# Designing a minibinder against glycine cleavage system H protein

A tyrosine, with a proline almost next door, is the landmark of this site on the lipoyl-binding domain of glycine cleavage system H protein from Parasynechococcus marenigrum. All structures and binding outcomes here are a model's computed judgments, with nothing measured.

Target sequence: LVRVGISAFAVDQLGDIVFVDLPDVGDSLDKGATFGSVESVKAVEDMYAPVAGEVVQRNEAVLASPEELQNDPHGEGWLLVLR

Starting 88-residue minibinder: GNESVDGLTVDFDVTDNGDGTVTIDYDIIDGDKVEGLIVEMPKDEATNDEIRDMIATQARVVFKIELDVDFDIKTQTLSIKKLRYLNN

In silico complex, binder last:
């Protein structure tokens, strides 16, 4: 399994995060394909898959409360688990 | 490891989690634009080749840059072997 999130540095550069869009569980991603987006007060940034895989989990807490990305990007702020 | 050429910065860290996985934390920075991910994966899948390909893919799709790095996971040393902007 591969867990994917945004680095602490990149999250800090985005500023306040207001919305996160993620694929559905069961979706397949190709390496380098867009898999979602993060909207901050400054901009909307697309995210690109670092590896190929099928989405087996997505972080519903981050979808419900996007500030979790900024609070704990290494821990609770994860985005996807891929197989 | 950290490496900069022509204003592009690649910052890369690998941490052994002690449970058979590693955490890969990288950032690619070109001016105001930043692409940075944290990837946790099985240690035996985090080869030098896989990490190099991961960085190259992100550079290509996000920044339109052909980026070839030399990376040694054991020493965590990174150097940029090739950098070419792909704008036509």
């Amino acid at each position: 399994l591969v867990r994917v999130g945004i680095s602490a540095f990149a999250v800090d550069q985005l500023g306040d995060i207001v919305f996160v869009d993620l694929p559905d569980v069961g979706d397949s991603l190709d390496k380098g394909a867009t898999f979602g987006s993060v909207e901050s007060v400054k901009a909307v940034e697309d995210m690109y898959a670092p590896v190929a895989g099928e989405v087996v989990q997505r972080n519903e807490a981050v979808l419900a409360s996007p500030e979790e990305l900024q609070n704990d990007p290494h821990g609770e702020g994860w985005l996807l688990v891929l197989r | 490891g950290n490496e900069s050429v022509d204003g592009l910065t690649v910052d890369f860290d690998v941490t052994d989690n002690g449970d058979g996985t590693v955490t890969i934390d990288y950032d690619i920075i070109d001016g105001d634009k930043v692409e940075g991910l944290i990837v946790e994966m099985p240690k035996d899948e985090a080869t030098n080749d896989e990490i190099r390909d991961m960085i190259a893919t992100q550079a290509r799709v996000v920044f339109k840059i052909e980026l070839d790095v030399d990376f040694d996971i054991k020493t965590q040393t990174l150097s940029i072997k090739k950098l070419r902007y792909l704008n036509n």

The binder's fourth strand pairs with the target backbone, its Gly36, Ile38 and Glu40 hydrogen bonding to target Ser7, Gly5 and Arg3, respectively. Binder Asp27, Ile29 and Val34 gather around target Phe9, while the binder's first helix lies across target Lys31, Tyr48 and Pro50.

Substitutions are always in the binder. Each mutant is built from, and compared with, the best design so far, called the incumbent.

## Mutant 1: Tyr26→Leu/Glu40→Asp

By the model, Tyr26→Leu/Glu40→Asp is about as likely to bind as the starting design, which stays the incumbent. Position 26 only grazes the target with either side chain. Asp40 keeps the backbone hydrogen bond to target Arg3, but the shorter acid loses the salt bridge, suggesting that this charge pair is dispensable here.

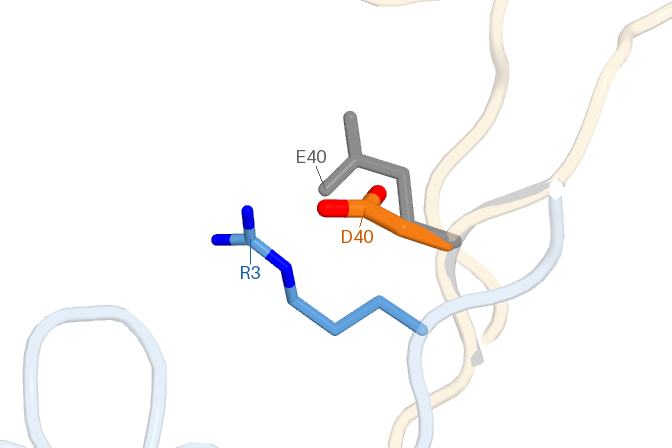
Glu40→Asp beside target Arg3, with the old side chain in gray, the new one in orange and the target in blue. Dashes in these pictures mark polar contacts in a single prediction; the discussion ignores those that don't recur across predictions.

## Mutant 2: Met41→Arg/Lys82→Ile

The model rates Met41→Arg/Lys82→Ile more likely to bind, and both substitutions are carried forward. Arg41 rests against target Val2 as methionine did, and position 82 has no lasting contact with the target in either form. The contacts do not explain the gain.

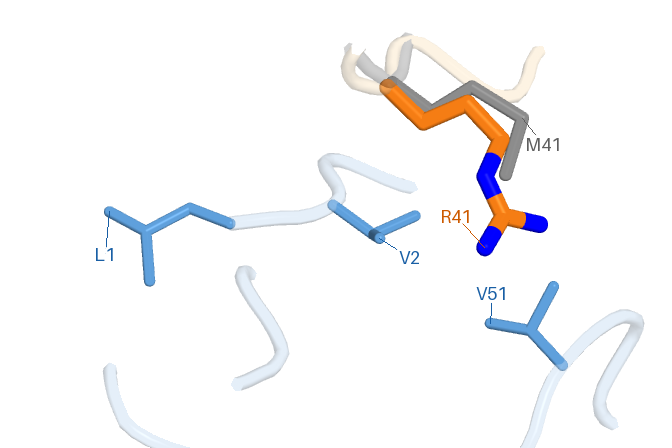
Met41→Arg near target Leu1, Val2 and Val51.

## Mutant 3: Leu37→Gln/Gln58→Met

Leu37→Gln/Gln58→Met leaves the predicted chance of binding about level, so the incumbent stands. Gln37 retains leucine's contact with target Pro50 and adds a hydrogen bond to the backbone of target Tyr48. Met58 gives up glutamine's hydrogen bonds to the target backbone at Tyr48 and Ala49, instead lying against those residues and Pro50. In effect, the polar role moves from the binder's helix to its strand.

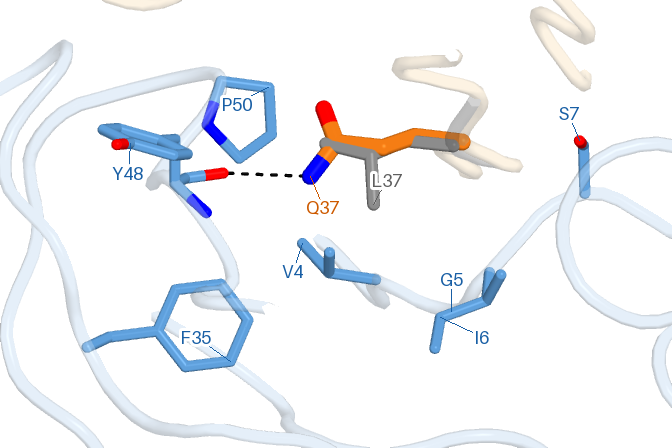
Leu37→Gln among target Ile6, Phe35, Tyr48 and Pro50.

## Mutant 4: Asp27→Val/Leu37→Val/Glu40→Ser/Pro42→Ile

With Asp27→Val/Leu37→Val/Glu40→Ser/Pro42→Ile, the model finds binding far less likely, and the mutant is dropped. Val27 still touches target Phe9 but cannot replace aspartate's hydrogen bond to target Ser7, and Ser40 forfeits the salt bridge to target Arg3. Contacts at positions 37 and 42 change little.

Binder Gly36 also loses its backbone bond to target Ser7, and binder Arg41 leaves target Val2. The paired strand may be loosening at both ends, though no single substitution can be blamed.

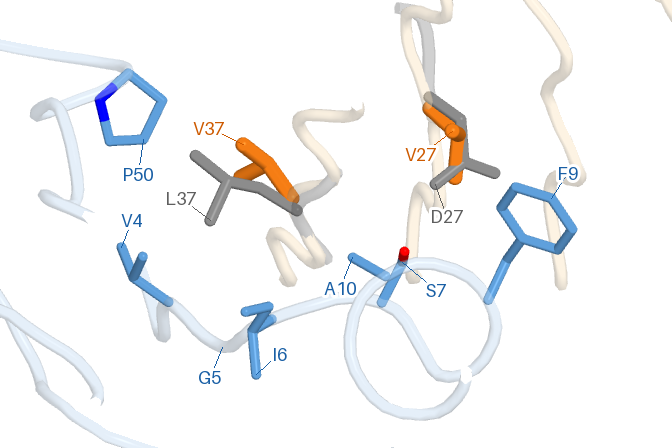
Leu37→Val and Asp27→Val with target Ser7, Phe9 and Pro50.

## Mutant 5: Ile29→Gly/Leu37→His/Met54→Arg/Val61→Thr

Ile29→Gly/Leu37→His/Met54→Arg/Val61→Thr is far less likely to bind by the model and is discarded. The original side chains cover target Phe9, Pro50, Gly32 and Tyr48. The mutant cannot be placed reliably on the target, so its contacts are unknown. Removing so much nonpolar surface at once is a plausible cause.

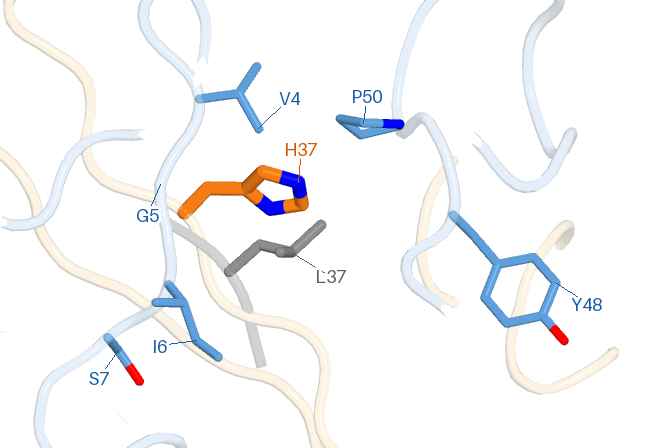
Leu37→His with target Ile6, Tyr48 and Pro50.

## Mutant 6: Phe12→Ile/Thr23→Ile

Phe12→Ile/Thr23→Ile raises the modelled likelihood of binding and becomes the incumbent. Neither position engages the target steadily, before or after, although binder Leu37 now reaches target Ile6. Isoleucine suits β-strands, where both positions sit, so the benefit may come indirectly through the binder's own sheet.

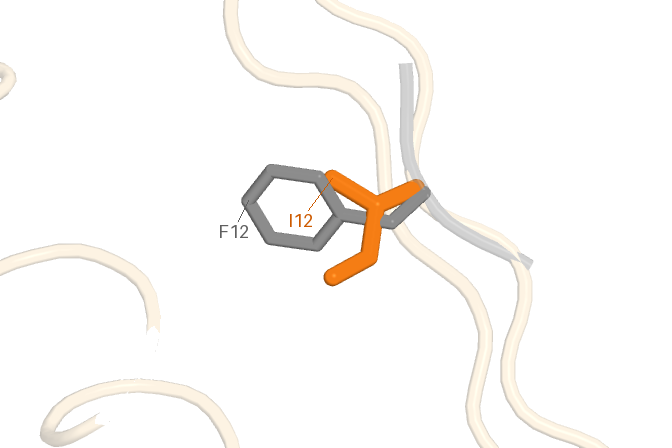
Phe12→Ile, with no target residue close enough to draw.

## Mutant 7: Leu37→Gln/Leu78→Ile

The model sees Leu37→Gln/Leu78→Ile as neither more nor less likely to bind, and the pair is not kept. Gln37 trades leucine's contact with target Ile6 for a hydrogen bond to the target's Tyr48 backbone, while staying on Pro50. That may be an even exchange. Position 78, in the sixth strand, has no persistent target contact with either residue.

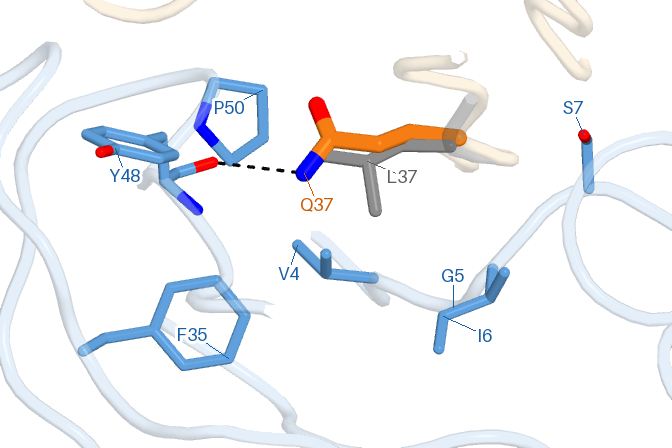
Leu37→Gln beside target Ile6, Tyr48 and Pro50.

## Mutant 8: Val10→Ile/Arg41→Met

Binding is predicted to be less likely with Val10→Ile/Arg41→Met, so the incumbent remains. Position 10 stays out of the interface, and Met41 touches target Val2 just as arginine does. Along the strand, binder Leu37 and Ile38 lose target Ile6, and Ile38 also exchanges target Ser7 for Gly5. Together with mutant 2, this hints that arginine is preferable at 41, but neither mutant changes it alone.

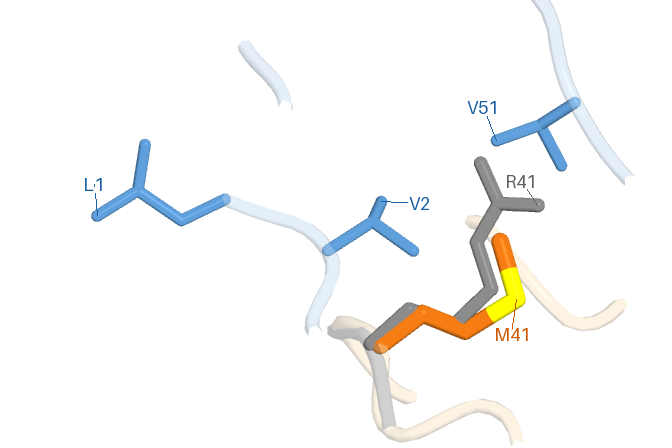
Arg41→Met near target Leu1, Val2 and Val51.

## Mutant 9: Tyr26→Val/Val34→Met/Glu40→Gln/Glu50→Thr

Tyr26→Val/Val34→Met/Glu40→Gln/Glu50→Thr comes out less likely to bind in the model and is set aside. Met34 meets the same target residues as valine (Phe9, Ala10 and Gln13), and Val26 loses only glancing contacts. Gln40 turns the salt bridge with target Arg3 into a hydrogen bond, while Thr50 abandons the one with target Lys31. Since mutant 1 tolerates losing the Arg3 bridge, the cost probably lies elsewhere or in the combination.

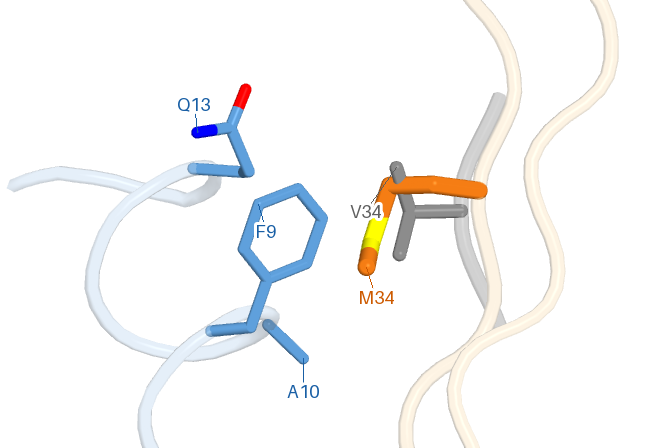
Val34→Met with target Phe9, Ala10 and Gln13.

## Mutant 10: Asp27→Phe/Gly36→Phe/Ile38→Asn/Asp53→Trp

The computed chance of binding falls steeply with Asp27→Phe/Gly36→Phe/Ile38→Asn/Asp53→Trp, and the incumbent holds. Phe27 loses the hydrogen bond to target Ser7, and Trp53 leans on target Lys31 without pairing its charge. Asn38 adds hydrogen bonds to the target backbone at Ile6 and Pro73.

Phe36 keeps glycine's backbone bond but pushes a ring against target Ala10 and Glu45, while binder Val34 loses target Phe9 and Ala10. Crowding and the missing acids could both contribute.

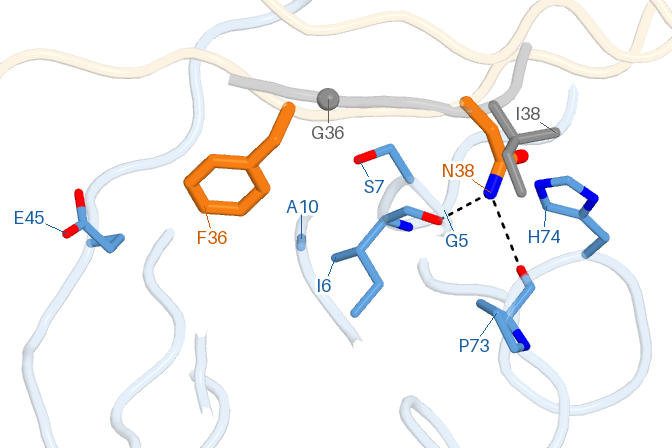
Ile38→Asn and Gly36→Phe among target Ile6, Ala10, Glu45, Pro73 and His74.

## Mutant 11: Asp32→Thr/Leu37→Gln

Asp32→Thr/Leu37→Gln makes no real difference to the predicted likelihood of binding and is not adopted. Binder position 32 sits in a loop, with no regular target partner either way. Gln37 again swaps contact with target Ile6 for a bond to the target's Tyr48 backbone, supporting the idea that leucine and glutamine serve about equally well.

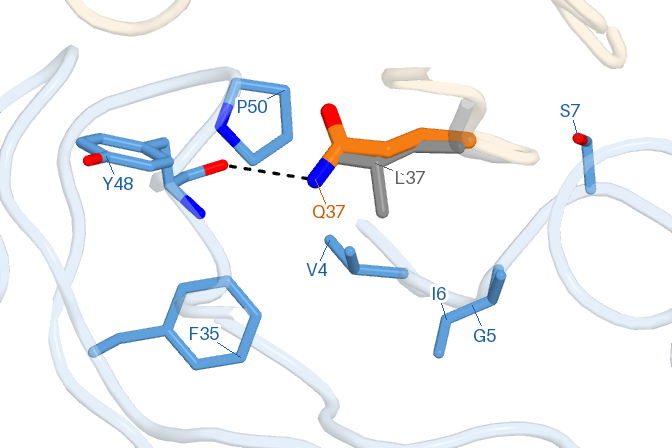
Leu37→Gln near target Ile6, Phe35, Tyr48 and Pro50.

## Mutant 12: Asn2→Ser/Leu37→Gln/Arg52→Gln/Gln58→Met

By the model, Asn2→Ser/Leu37→Gln/Arg52→Gln/Gln58→Met is slightly more likely to bind, and it takes over as incumbent. Gln37 bonds to the target's Tyr48 backbone, while Met58 replaces glutamine's hydrogen bonding with nonpolar contact against target Tyr48 and Pro50. Positions 2 and 52 remain outside the interface. The same substitutions at 37 and 58 are neutral in mutant 3, so the small gain could reflect Ser2, Gln52 or the changed background.

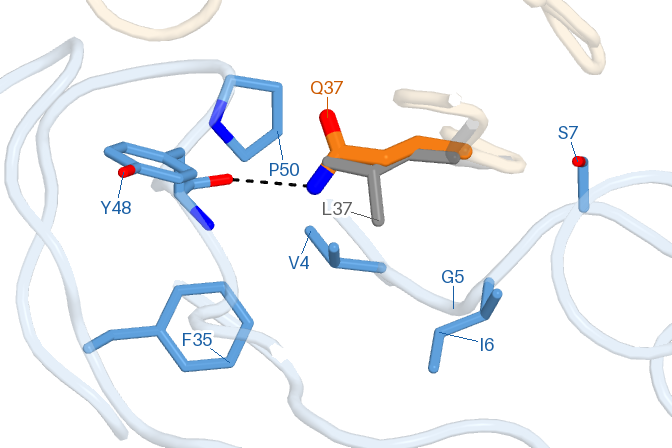
Leu37→Gln alongside target Gly5, Ile6, Tyr48 and Pro50.

## Mutant 13: Val34→Met/Glu40→Met/Pro42→Trp/Met54→Ile

The model judges Val34→Met/Glu40→Met/Pro42→Trp/Met54→Ile much less likely to bind, and none of it is kept. Met34 extends to target Gln13, Ile54 adds target Val51, and Trp42 merely brushes target Leu1, as proline does. Met40 lies along target Arg3 without a salt bridge. These modest changes leave so large a drop unexplained.

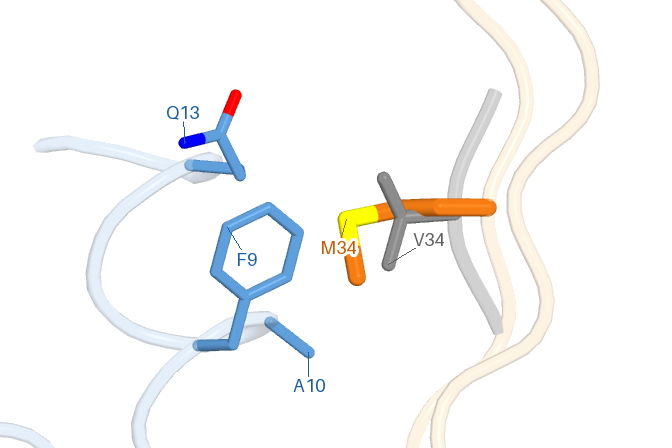
Val34→Met beside target Phe9, Ala10 and Gln13.

## Mutant 14: Asp25→Asn/Val39→Asp/Met54→Tyr/Val61→Tyr

Asp25→Asn/Val39→Asp/Met54→Tyr/Val61→Tyr makes binding far less likely in the model, leaving the incumbent in place. Position 25 stays peripheral. Asp39 loses valine's contact with target Pro50 and sets a charge against target Val2 and Val4, probably a poor environment for it. On the helix, Tyr54 keeps target Pro50 and adds Lys31, but Tyr61 loses valine's hold on target Gly32 and Tyr48. The larger rings may keep the helix from seating.

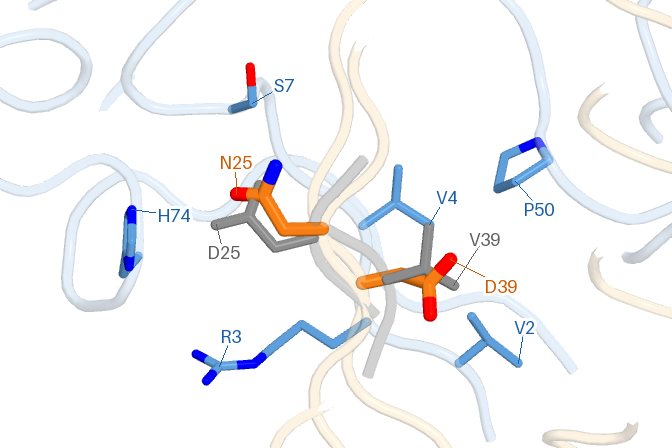
Val39→Asp and Asp25→Asn with target Val2, Val4, Ser7, Pro50 and His74.

## Mutant 15: Ile38→Thr/Pro42→Met/Asp53→Lys/Met58→Thr

For Ile38→Thr/Pro42→Met/Asp53→Lys/Met58→Thr, the predicted chance of binding is far lower, and the mutant is rejected. Thr38 exchanges isoleucine's packing against target Ile6 and Ser7 for hydrogen bonds to the target's Ile6 backbone and His74. Lys53 puts a positive charge where aspartate pairs with target Lys31. Thr58 no longer reaches target Tyr48 or Pro50, and Met42 loses a faint touch on target Leu1. Lost packing and the charge reversal are both reasonable suspects.

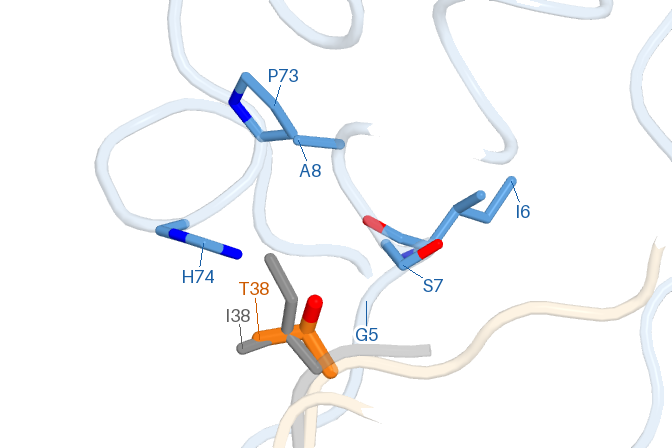
Ile38→Thr among target Gly5, Ile6, Ser7 and His74.

## Mutant 16: Thr57→Tyr/Val61→Met

Thr57→Tyr/Val61→Met is less likely to bind, according to the model, and the incumbent is retained. Tyr57 keeps threonine's contact with target Lys31 and adds Gly32, while Met61 keeps target Gly32 but loses Tyr48. Binder Asp53 also loses its salt bridge, and binder Met58 leaves target Pro50. As in mutant 14, extra bulk may be displacing the helix.

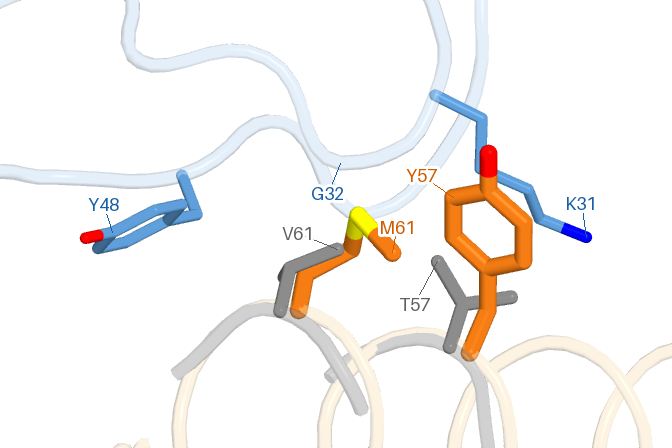
Thr57→Tyr and Val61→Met with target Lys31, Gly32 and Tyr48.

## What this target wants from a binder

The overall best is mutant 12, which has a confidently predicted interface and is far more likely to bind than the starting design, by the model. It carries Asn2→Ser/Phe12→Ile/Thr23→Ile/Leu37→Gln/Met41→Arg/Arg52→Gln/Gln58→Met/Lys82→Ile.

Final sequence: GSESVDGLTVDIDVTDNGDGTVIIDYDIIDGDKVEGQIVERPKDEATNDEIQDMIATMARVVFKIELDVDFDIKTQTLSIKILRYLNN

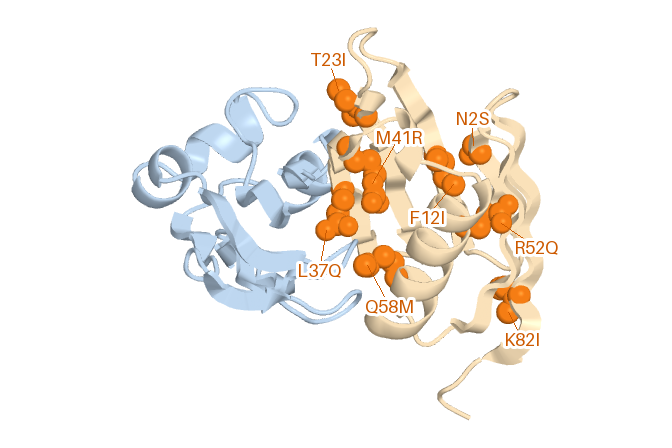
The final complex, with the target in pale blue, the binder in pale orange and the side chains that differ from the start as orange spheres.

Every mutant combines substitutions, so preferences at single positions are inferences. The predictions favor a binder strand paired with the target backbone through positions 36, 38 and 40, with glycine at 36, nonpolar isoleucine and valine at 38 and 39, and probably arginine at 41. Position 37 accepts leucine or glutamine, and position 40 either acid. Around target Phe9, the favored designs keep binder Ile29 and Val34, plus Asp27, which also bonds to target Ser7.

On the binder's helix, the predictions favor an acid at 53 facing target Lys31, methionine at 54 over target Pro50, methionine or glutamine at 58, compact threonine at 57, and valines at 61 and 62 against target Tyr48. Positions outside the interface deserve attention too, since every improvement includes at least one.

The predictions discourage combinations that add bulk at 36, 57 or 61, remove the acids at 27 and 53, or put charges at 39 or 54. They also argue against trading the packing at 38 for hydrogen bonds, as both mutants that make it polar are modelled as far less likely to bind.